The target is a bacterial UBP-type domain-containing protein.

Target sequence: MLNERCIHIKALATMKHPKRRECEECVQIGAEWVHLRTCQECGGTRCCDSSPRKHASKHARATKHPVIASAGPGERWLYCYPDDAFAEY

Starting nanobody, numbered sequentially along the chain: EVQLVESGGRLVRTGGSLRLSCAASGRTFGTKVMGWFRQAPGKEREVVAAIYRRSGNTWHADFVKGRFTISRDNAKNTVYLQMNSLKPEDTAVYYCAAKDEINPLRDYDYWGQGTQVTVSS

Computed backbone of the complex, before any changes:
């Protein structure tokens, strides 16, 4: 019942997966990342908040795209920024 | 750079209640998630509950739903675990943990030393 209040996660029909295992913004500037997240609205893959540039959370703030998925191998979880909601799939 | 100190663990009878506390100190500004883990003898450490510090949103493992509740007091940099309807299977060392990432289930950065909870029949 944890996600009953998060309509953004509930609205996802299919999962978007990374096209490449890289942060699309870090590669443009030669920056490094720690972990990767894939936006479930636009499909872009960006670095996590443990990374120096924090591109995924900056993107979510700028675009209001609510949900990311982990792009880590074997990881099957979602996070919704506005709702602070976590779900496994 | 973040220190966590648990307290409140003790011996209780089956059906009893306990509240565990975890005080955080140091550079707590960047931590996003705090959680409680437990480890029973001969078992792997497992996540019990987690809370997002900013929003107060919580996650609880299925095996404790309806019985345990995580909460926080951000003014004191403290999280709590209220444990009700305790069973002998809840006997474990309980650990407080914190991380500056959003996944509440694993890979926590900071850990307390643990507090023993023992539930007798």
């Amino acid at each position: 019942m944890l996600n009953e209040r998060c309509i953004h996660i509930k609205a996802l029909a299919t999962m978007k997966h990374p096209k490449r295992r890289e942060c699309e913004e870090c590669v443009q500037i030669g920056a490094e990342w720690v972990h990767l997240r894939t936006c479930q609205e636009c499909g872009g893959t960006r670095c996590c908040d443990s990374s120096p540039r924090k591109h995924a959370s900056k993107h979510a703030r700028a675009t209001k795209h609510p949900v990311i998925a982990s792009a880590g191998p074997g990881e099957r979880w979602l996070y919704c920024y506005p709702d602070d909601a976590f779900a496994e799939y | 750079e973040v220190q966590l100190v648990e307290s409140g663990g003790r011996l209780v009878r089956t059906g009893g209640s306990l509240r565990l506390s975890c005080a955080a100190s140091g550079r707590t500004f960047g931590t996003k998630v705090m959680g409680w883990f437990r480890q029973a003898p001969g078992k792997e450490r497992e996540v019990v509950a987690a809370i997002y510090r900013r929003s107060g949103n919580t996650w609880h493992a299925d095996f404790v739903k309806g019985r345990f509740t995580i909460s926080r007091d951000n003014a004191k940099n403290t999280v709590y675990l209220q444990m009700n309807s305790l069973k002998p299977e809840d006997t474990a060392v309980y650990y407080c943990a914190a991380k500056d990432e959003i996944n509440p289930l694993r890979d926590y950065d900071y850990w307390g030393q643990g507090t023993q909870v023992t539930v007798s029949s």

All structures and binding outcomes here were computed from models of the complex, not measured.

The first design, S55K+E101D, was predicted to be advantageous and became the current lead. In CDR2, Ser55 had hydrogen-bonded to target Asp84; Lys55 bonded to it through its own backbone and also reached target Asp83 and the Pro82 backbone. Binder Arg54 gained a salt bridge to Asp84. In CDR3, the shorter Asp101 kept the salt bridge to target Arg37 but gave up Cys48 and Ser50. A lysine plausibly suited the acidic patch, though neither mutation could be credited alone.

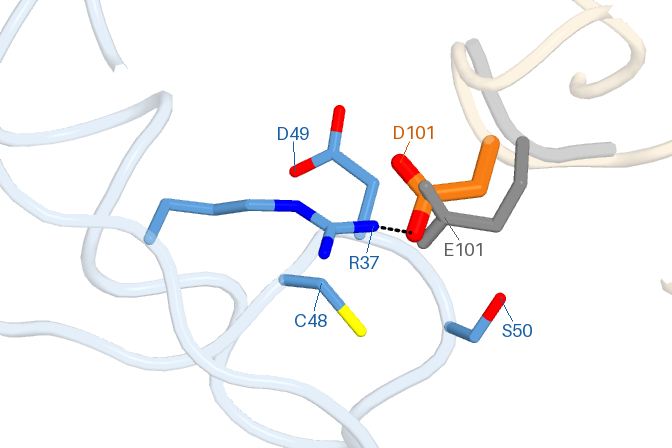
E101D with target Arg37, Cys48, Asp49 and Ser50, showing the old side chain in gray, the new in orange and the target in blue. In every panel, a dashed line is a polar contact in that particular model; the description keeps to bonds found in a majority of the models.

Y52L+P104R was predicted to be severely damaging. In the lead, CDR2 Tyr52 lay against target Tyr79, Asp84 and Phe86, and CDR3 Pro104 also rested on Phe86. The variant had no reliable binding mode, so the two mutations' effects could not be separated.

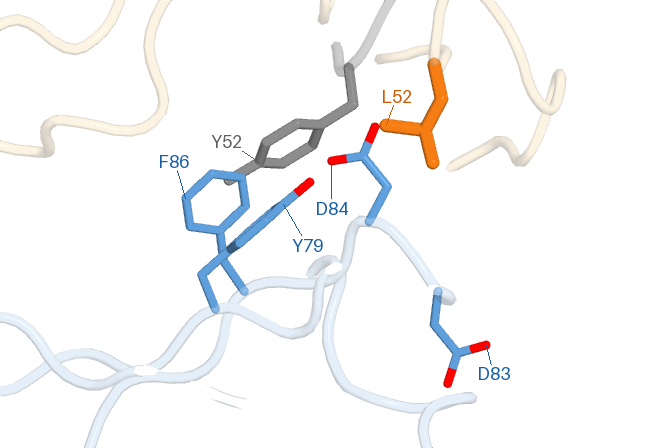
Y52L with target Tyr79, Asp83, Asp84 and Phe86.

P104K, made alone, was also predicted to be highly damaging, leaving no trustworthy model of the complex. A flexible, charged lysine probably replaced neither proline's nonpolar contact with target Phe86 nor its restraint on the loop.

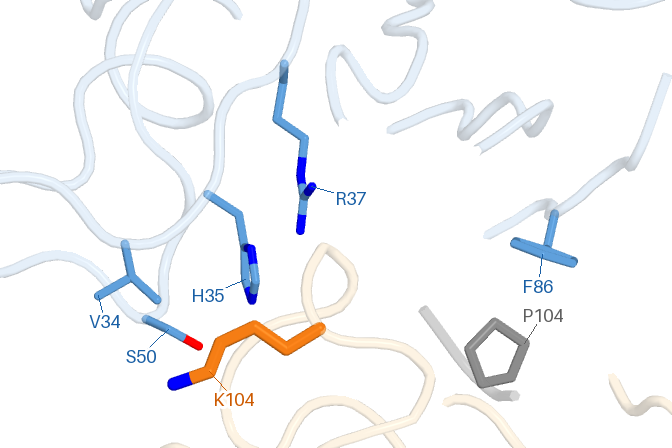
P104K overlaid on the lead's pose, with target residues including His35, Arg37 and Phe86.

For N57D+D101T, the prediction was strongly damaging. CDR2 Asn57 had hydrogen-bonded to the target backbone at Asp83 and Asp84, while binder Asp101 paired with target Arg37. No convincing pose emerged, but placing an acid beside acids and removing a salt bridge were both plausible costs.

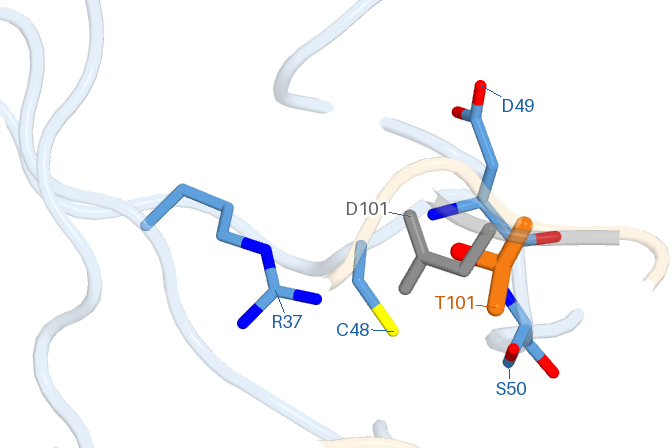
D101T overlaid on the lead's pose, with target Arg37, Cys48, Asp49 and Ser50.

P104N was predicted to be very damaging, and the nanobody could not be placed reliably. Since a small, neutral amide failed as lysine had, the likelier problem was losing the proline ring beside target Phe86, whatever the replacement's charge.

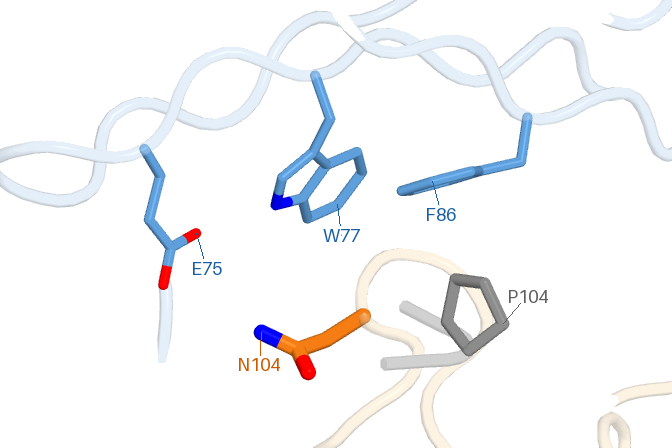
P104N overlaid on the lead's pose, with target Glu75, Trp77 and Phe86.

The pair N57Y+D101H was predicted to be severely damaging. It put rings in place of both the amide that bonded to the target's Asp83 and Asp84 backbone and the acid facing target Arg37. Without a dependable structure, neither could be singled out.

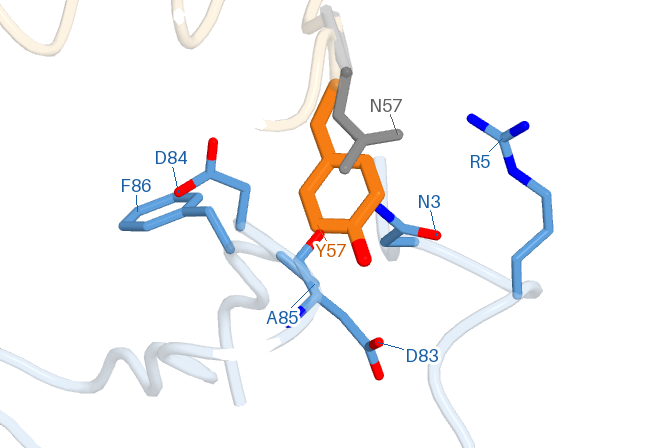
N57Y overlaid on the lead's pose, with target residues including Asp83, Asp84, Ala85 and Phe86.

I102Y was predicted to be advantageous and joined the current lead. In CDR3, Ile102 had made nonpolar contact with target Trp77 and Tyr79. Tyrosine left Trp77, kept Tyr79, reached Tyr81 and hydrogen-bonded to Asp49. A ring with a polar tip seemed well matched to this aromatic patch with an acidic edge, even though binder Arg54 lost its salt bridge.

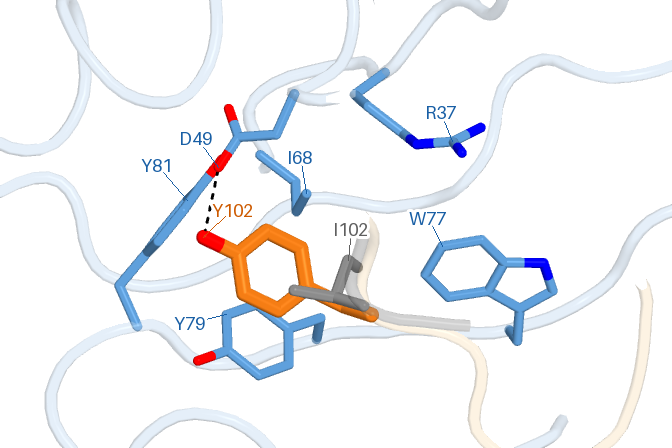
I102Y with target residues including Asp49, Trp77, Tyr79 and Tyr81.

On this new lead, Y52I was predicted to be highly damaging. Binder Tyr52 had touched target Leu2, Tyr79, Asp84 and Phe86, whereas isoleucine yielded no credible pose. Hydrophobicity alone apparently could not stand in for a broad, flat ring.

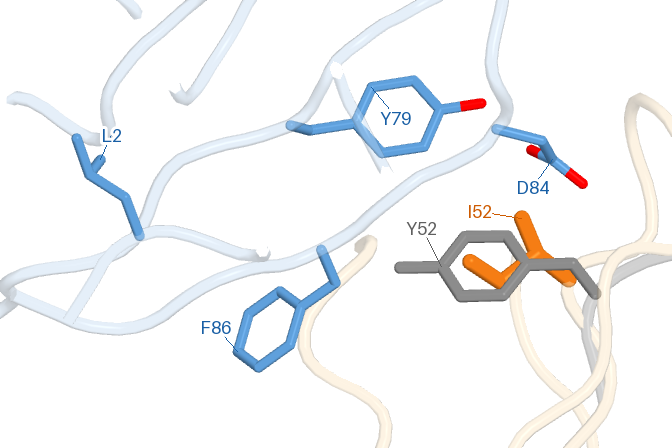
Y52I with target Leu2, Tyr79, Asp84 and Phe86.

Y102L came out as strongly damaging in the prediction. Leucine settled against target Trp77 and Tyr79, much as the original isoleucine had, and lost Tyr81 and the Asp49 hydrogen bond. This supported the idea that tyrosine's reach and hydroxyl mattered.

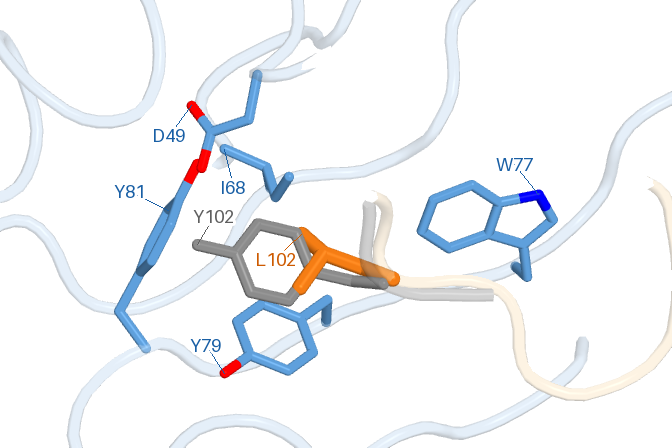
Y102L with target Asp49, Ile68, Trp77, Tyr79 and Tyr81.

D100H was predicted to be tolerated, with no real gain, so the lead stayed unchanged. Both aspartate and histidine at this CDR3 position only grazed target Asp49 and Ser50, which probably explained the indifference.

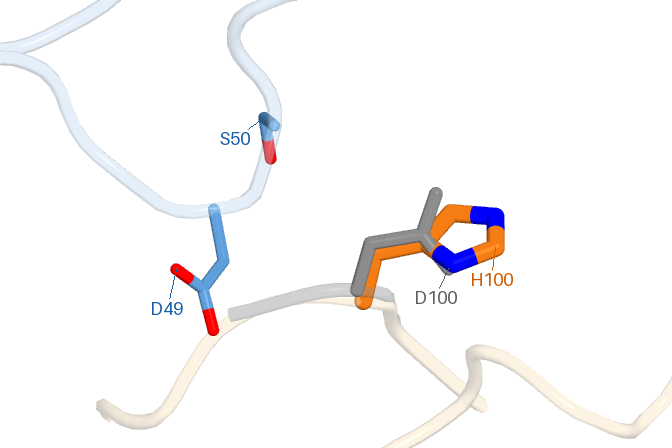
D100H with target Asp49 and Ser50.

N103D was predicted to be strongly advantageous and was carried forward. In CDR3, Asn103 had rested against target Trp77 and Phe86. Aspartate left Phe86 but added a hydrogen bond to Trp77, whose indole NH is a good partner for a carboxylate. Elsewhere, binder Arg54 gained a backbone hydrogen bond to target Asp84, and binder Trp59 moved from target Leu2 to Phe86. These gains may have outweighed the new acid's closeness to target Glu75.

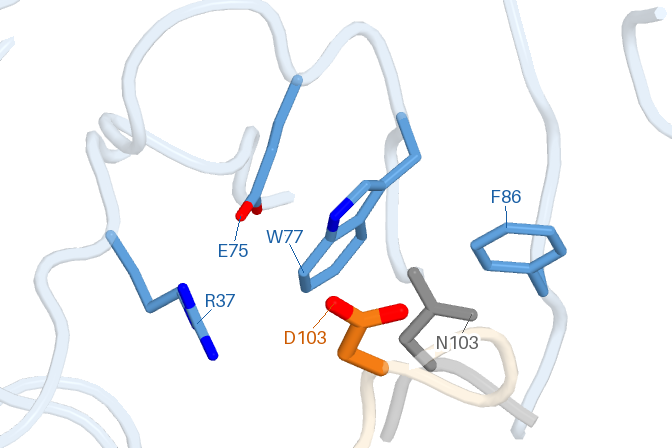
N103D with target Arg37, Glu75, Trp77 and Phe86.

Against the updated lead, D101N was predicted to be very damaging. Asparagine hydrogen-bonded to target Arg37 and Ser50, but lost the Arg37 salt bridge and the contacts with Cys48 and Asp49. Because the two side chains are nearly the same size, the result pointed to a need for negative charge.

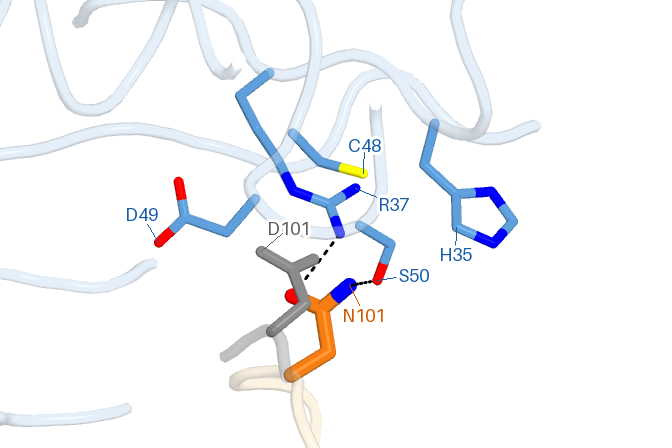
D101N with target His35, Arg37, Cys48, Asp49 and Ser50.

Together, K55D+Y102V were predicted to be damaging. Binder Asp55 lost lysine's bond to the target Pro82 backbone and brought a like charge near Asp84. Binder Val102 touched target Trp77 and Tyr79 but reached neither Asp49 nor Tyr81. Either change could have contributed.

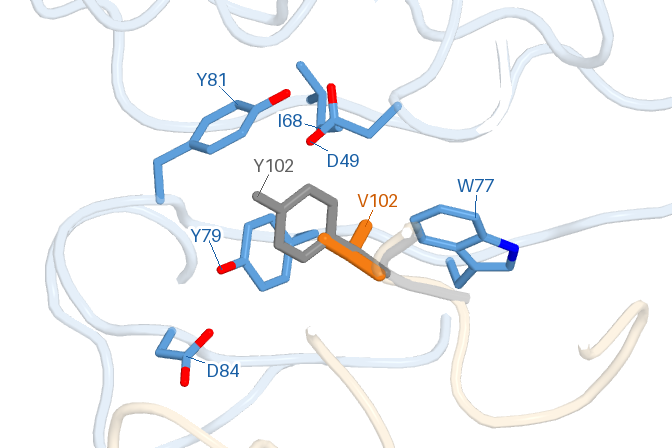
Y102V with target residues including Asp49, Trp77, Tyr79 and Tyr81.

Y52R was predicted to be severely damaging. Arginine stayed against target Tyr79 and even formed a salt bridge with Asp84, but it lost Phe86, and binder Arg54 lost contacts with target Pro82 and Asp84. The new charge pair apparently did not repay the missing ring and the disturbed neighbor.

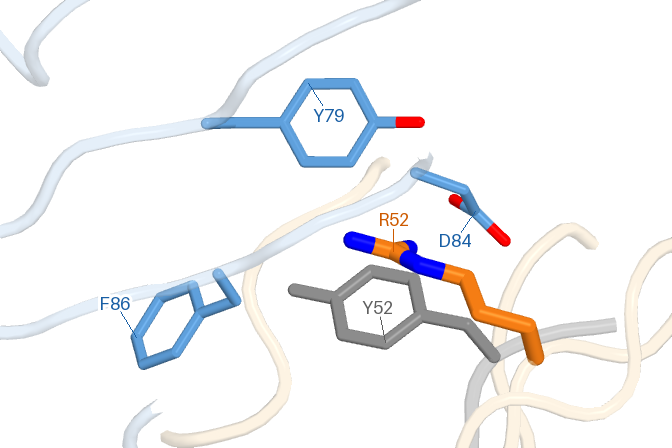
Y52R with target Tyr79, Asp84 and Phe86.

In CDR1, T31I was predicted to be tolerated but neutral, and it was not kept. Neither threonine nor isoleucine made lasting contact with the target.

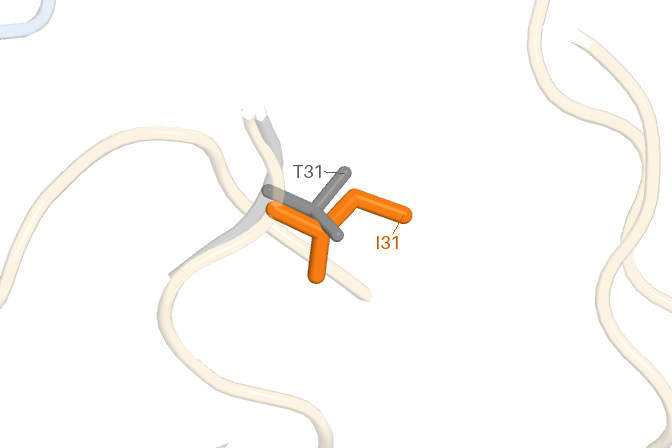
T31I, with no target residue close enough to draw.

T31I+Y52F was likewise predicted to be tolerated, without displacing the lead. Binder Ile31 again had no steady partner, while Phe52 preserved tyrosine's contacts with target Tyr79, Asp84 and Phe86. Alongside the other substitutions here, this suggested that the ring mattered and its hydroxyl was dispensable.

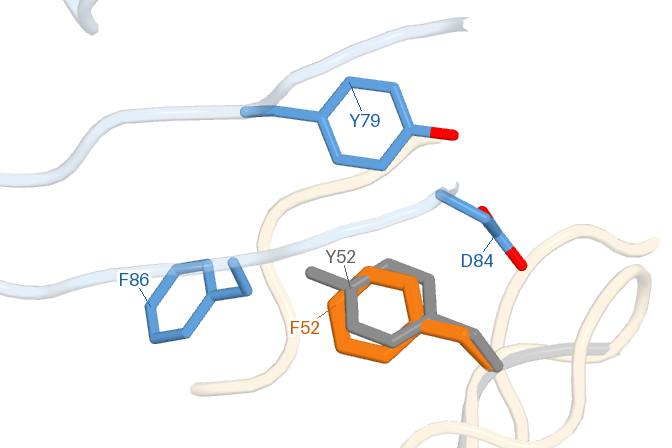
Y52F with target Tyr79, Asp84 and Phe86.

For K32Y, also in CDR1, the predicted effect was highly damaging. Lysine's salt bridge to target Asp49 gave way to a hydrogen bond and packing, and binder Asp101 lost its contacts with target Cys48 and the Asp49 backbone. The positive charge may have helped those two aspartates sit close together.

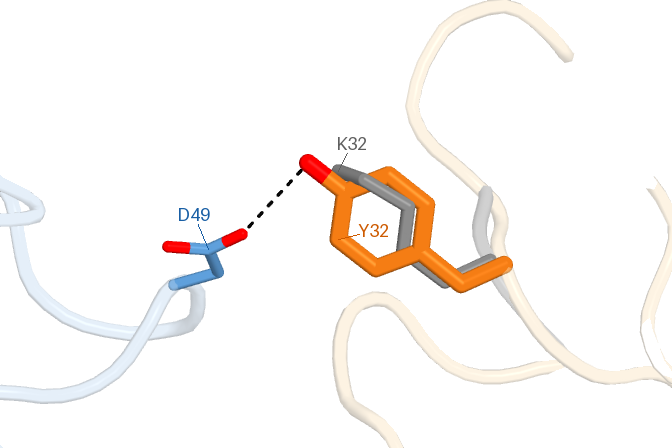
K32Y with target Asp49.

R54S was predicted to be damaging. Serine kept this CDR2 position's contacts with target Asp84 but lost arginine's hydrogen bonds to the backbone of Tyr81 and Pro82, presumably because it was too short.

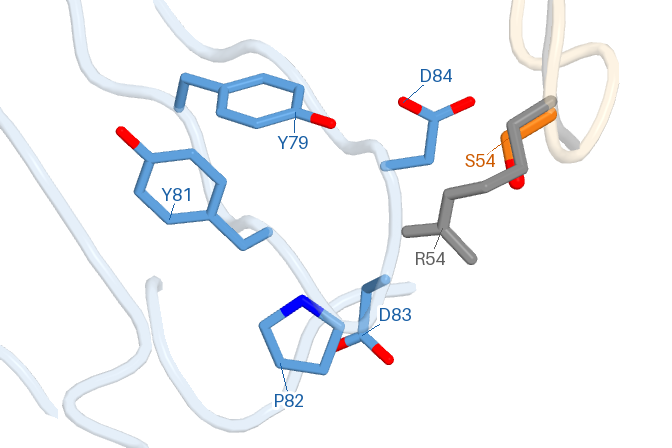
R54S with target Tyr79, Tyr81, Pro82, Asp83 and Asp84.

N57Y on its own was predicted to be tolerated, about level with the lead, and was not adopted. Tyrosine traded bonds to the target backbone at Asp83 and Asp84 for one at Phe86, and lay against Ala85 and Phe86. This hinted that D101H had been the problem in the earlier pair, although the lead had changed since.

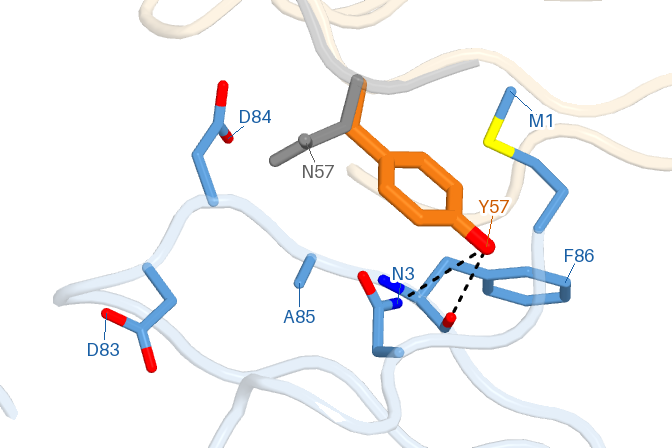
N57Y with target residues including Asp83, Asp84, Ala85 and Phe86.

The best design overall carried S55K+E101D+I102Y+N103D, a combination predicted to be strongly advantageous over the starting nanobody.

Final sequence: EVQLVESGGRLVRTGGSLRLSCAASGRTFGTKVMGWFRQAPGKEREVVAAIYRRKGNTWHADFVKGRFTISRDNAKNTVYLQMNSLKPEDTAVYYCAAKDDYDPLRDYDYWGQGTQVTVSS

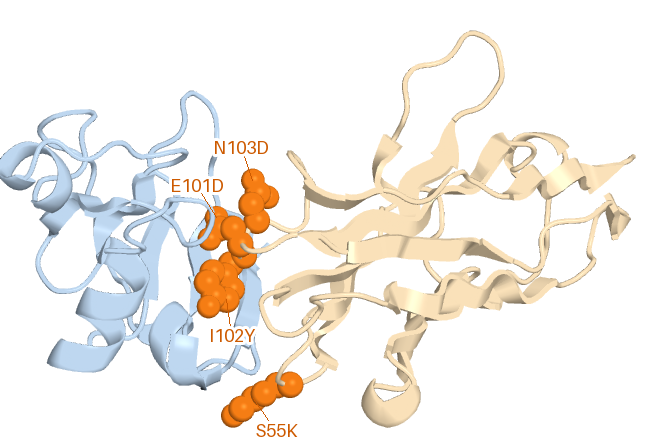
The final complex, with the target in pale blue, the binder in pale orange and the side chains changed by S55K+E101D+I102Y+N103D as orange spheres.

The predictions favored a binder that met the target's aromatic strands with rings: tyrosine or phenylalanine at 52 against target Tyr79 and Phe86, tyrosine at 102 spanning target Asp49, Tyr79 and Tyr81, and proline at 104 on target Phe86. Around these, they favored well-placed charges: lysine at 32 for target Asp49, an acid at 101 for target Arg37, and aspartate at 103 to accept a hydrogen bond from target Trp77. Long, basic side chains at 54 and 55 suited the target stretch from Tyr81 to Asp84, though position 55 was never changed alone.

Binder positions 31, 57 and 100 each accepted a substitution without predicted gain. The changes to avoid, by these models, were nonaromatic residues at 52, aliphatic ones at 102, replacing Pro104, shortening Arg54, and removing the charge at 32 or 101, even when a hydrogen bond took the salt bridge's place.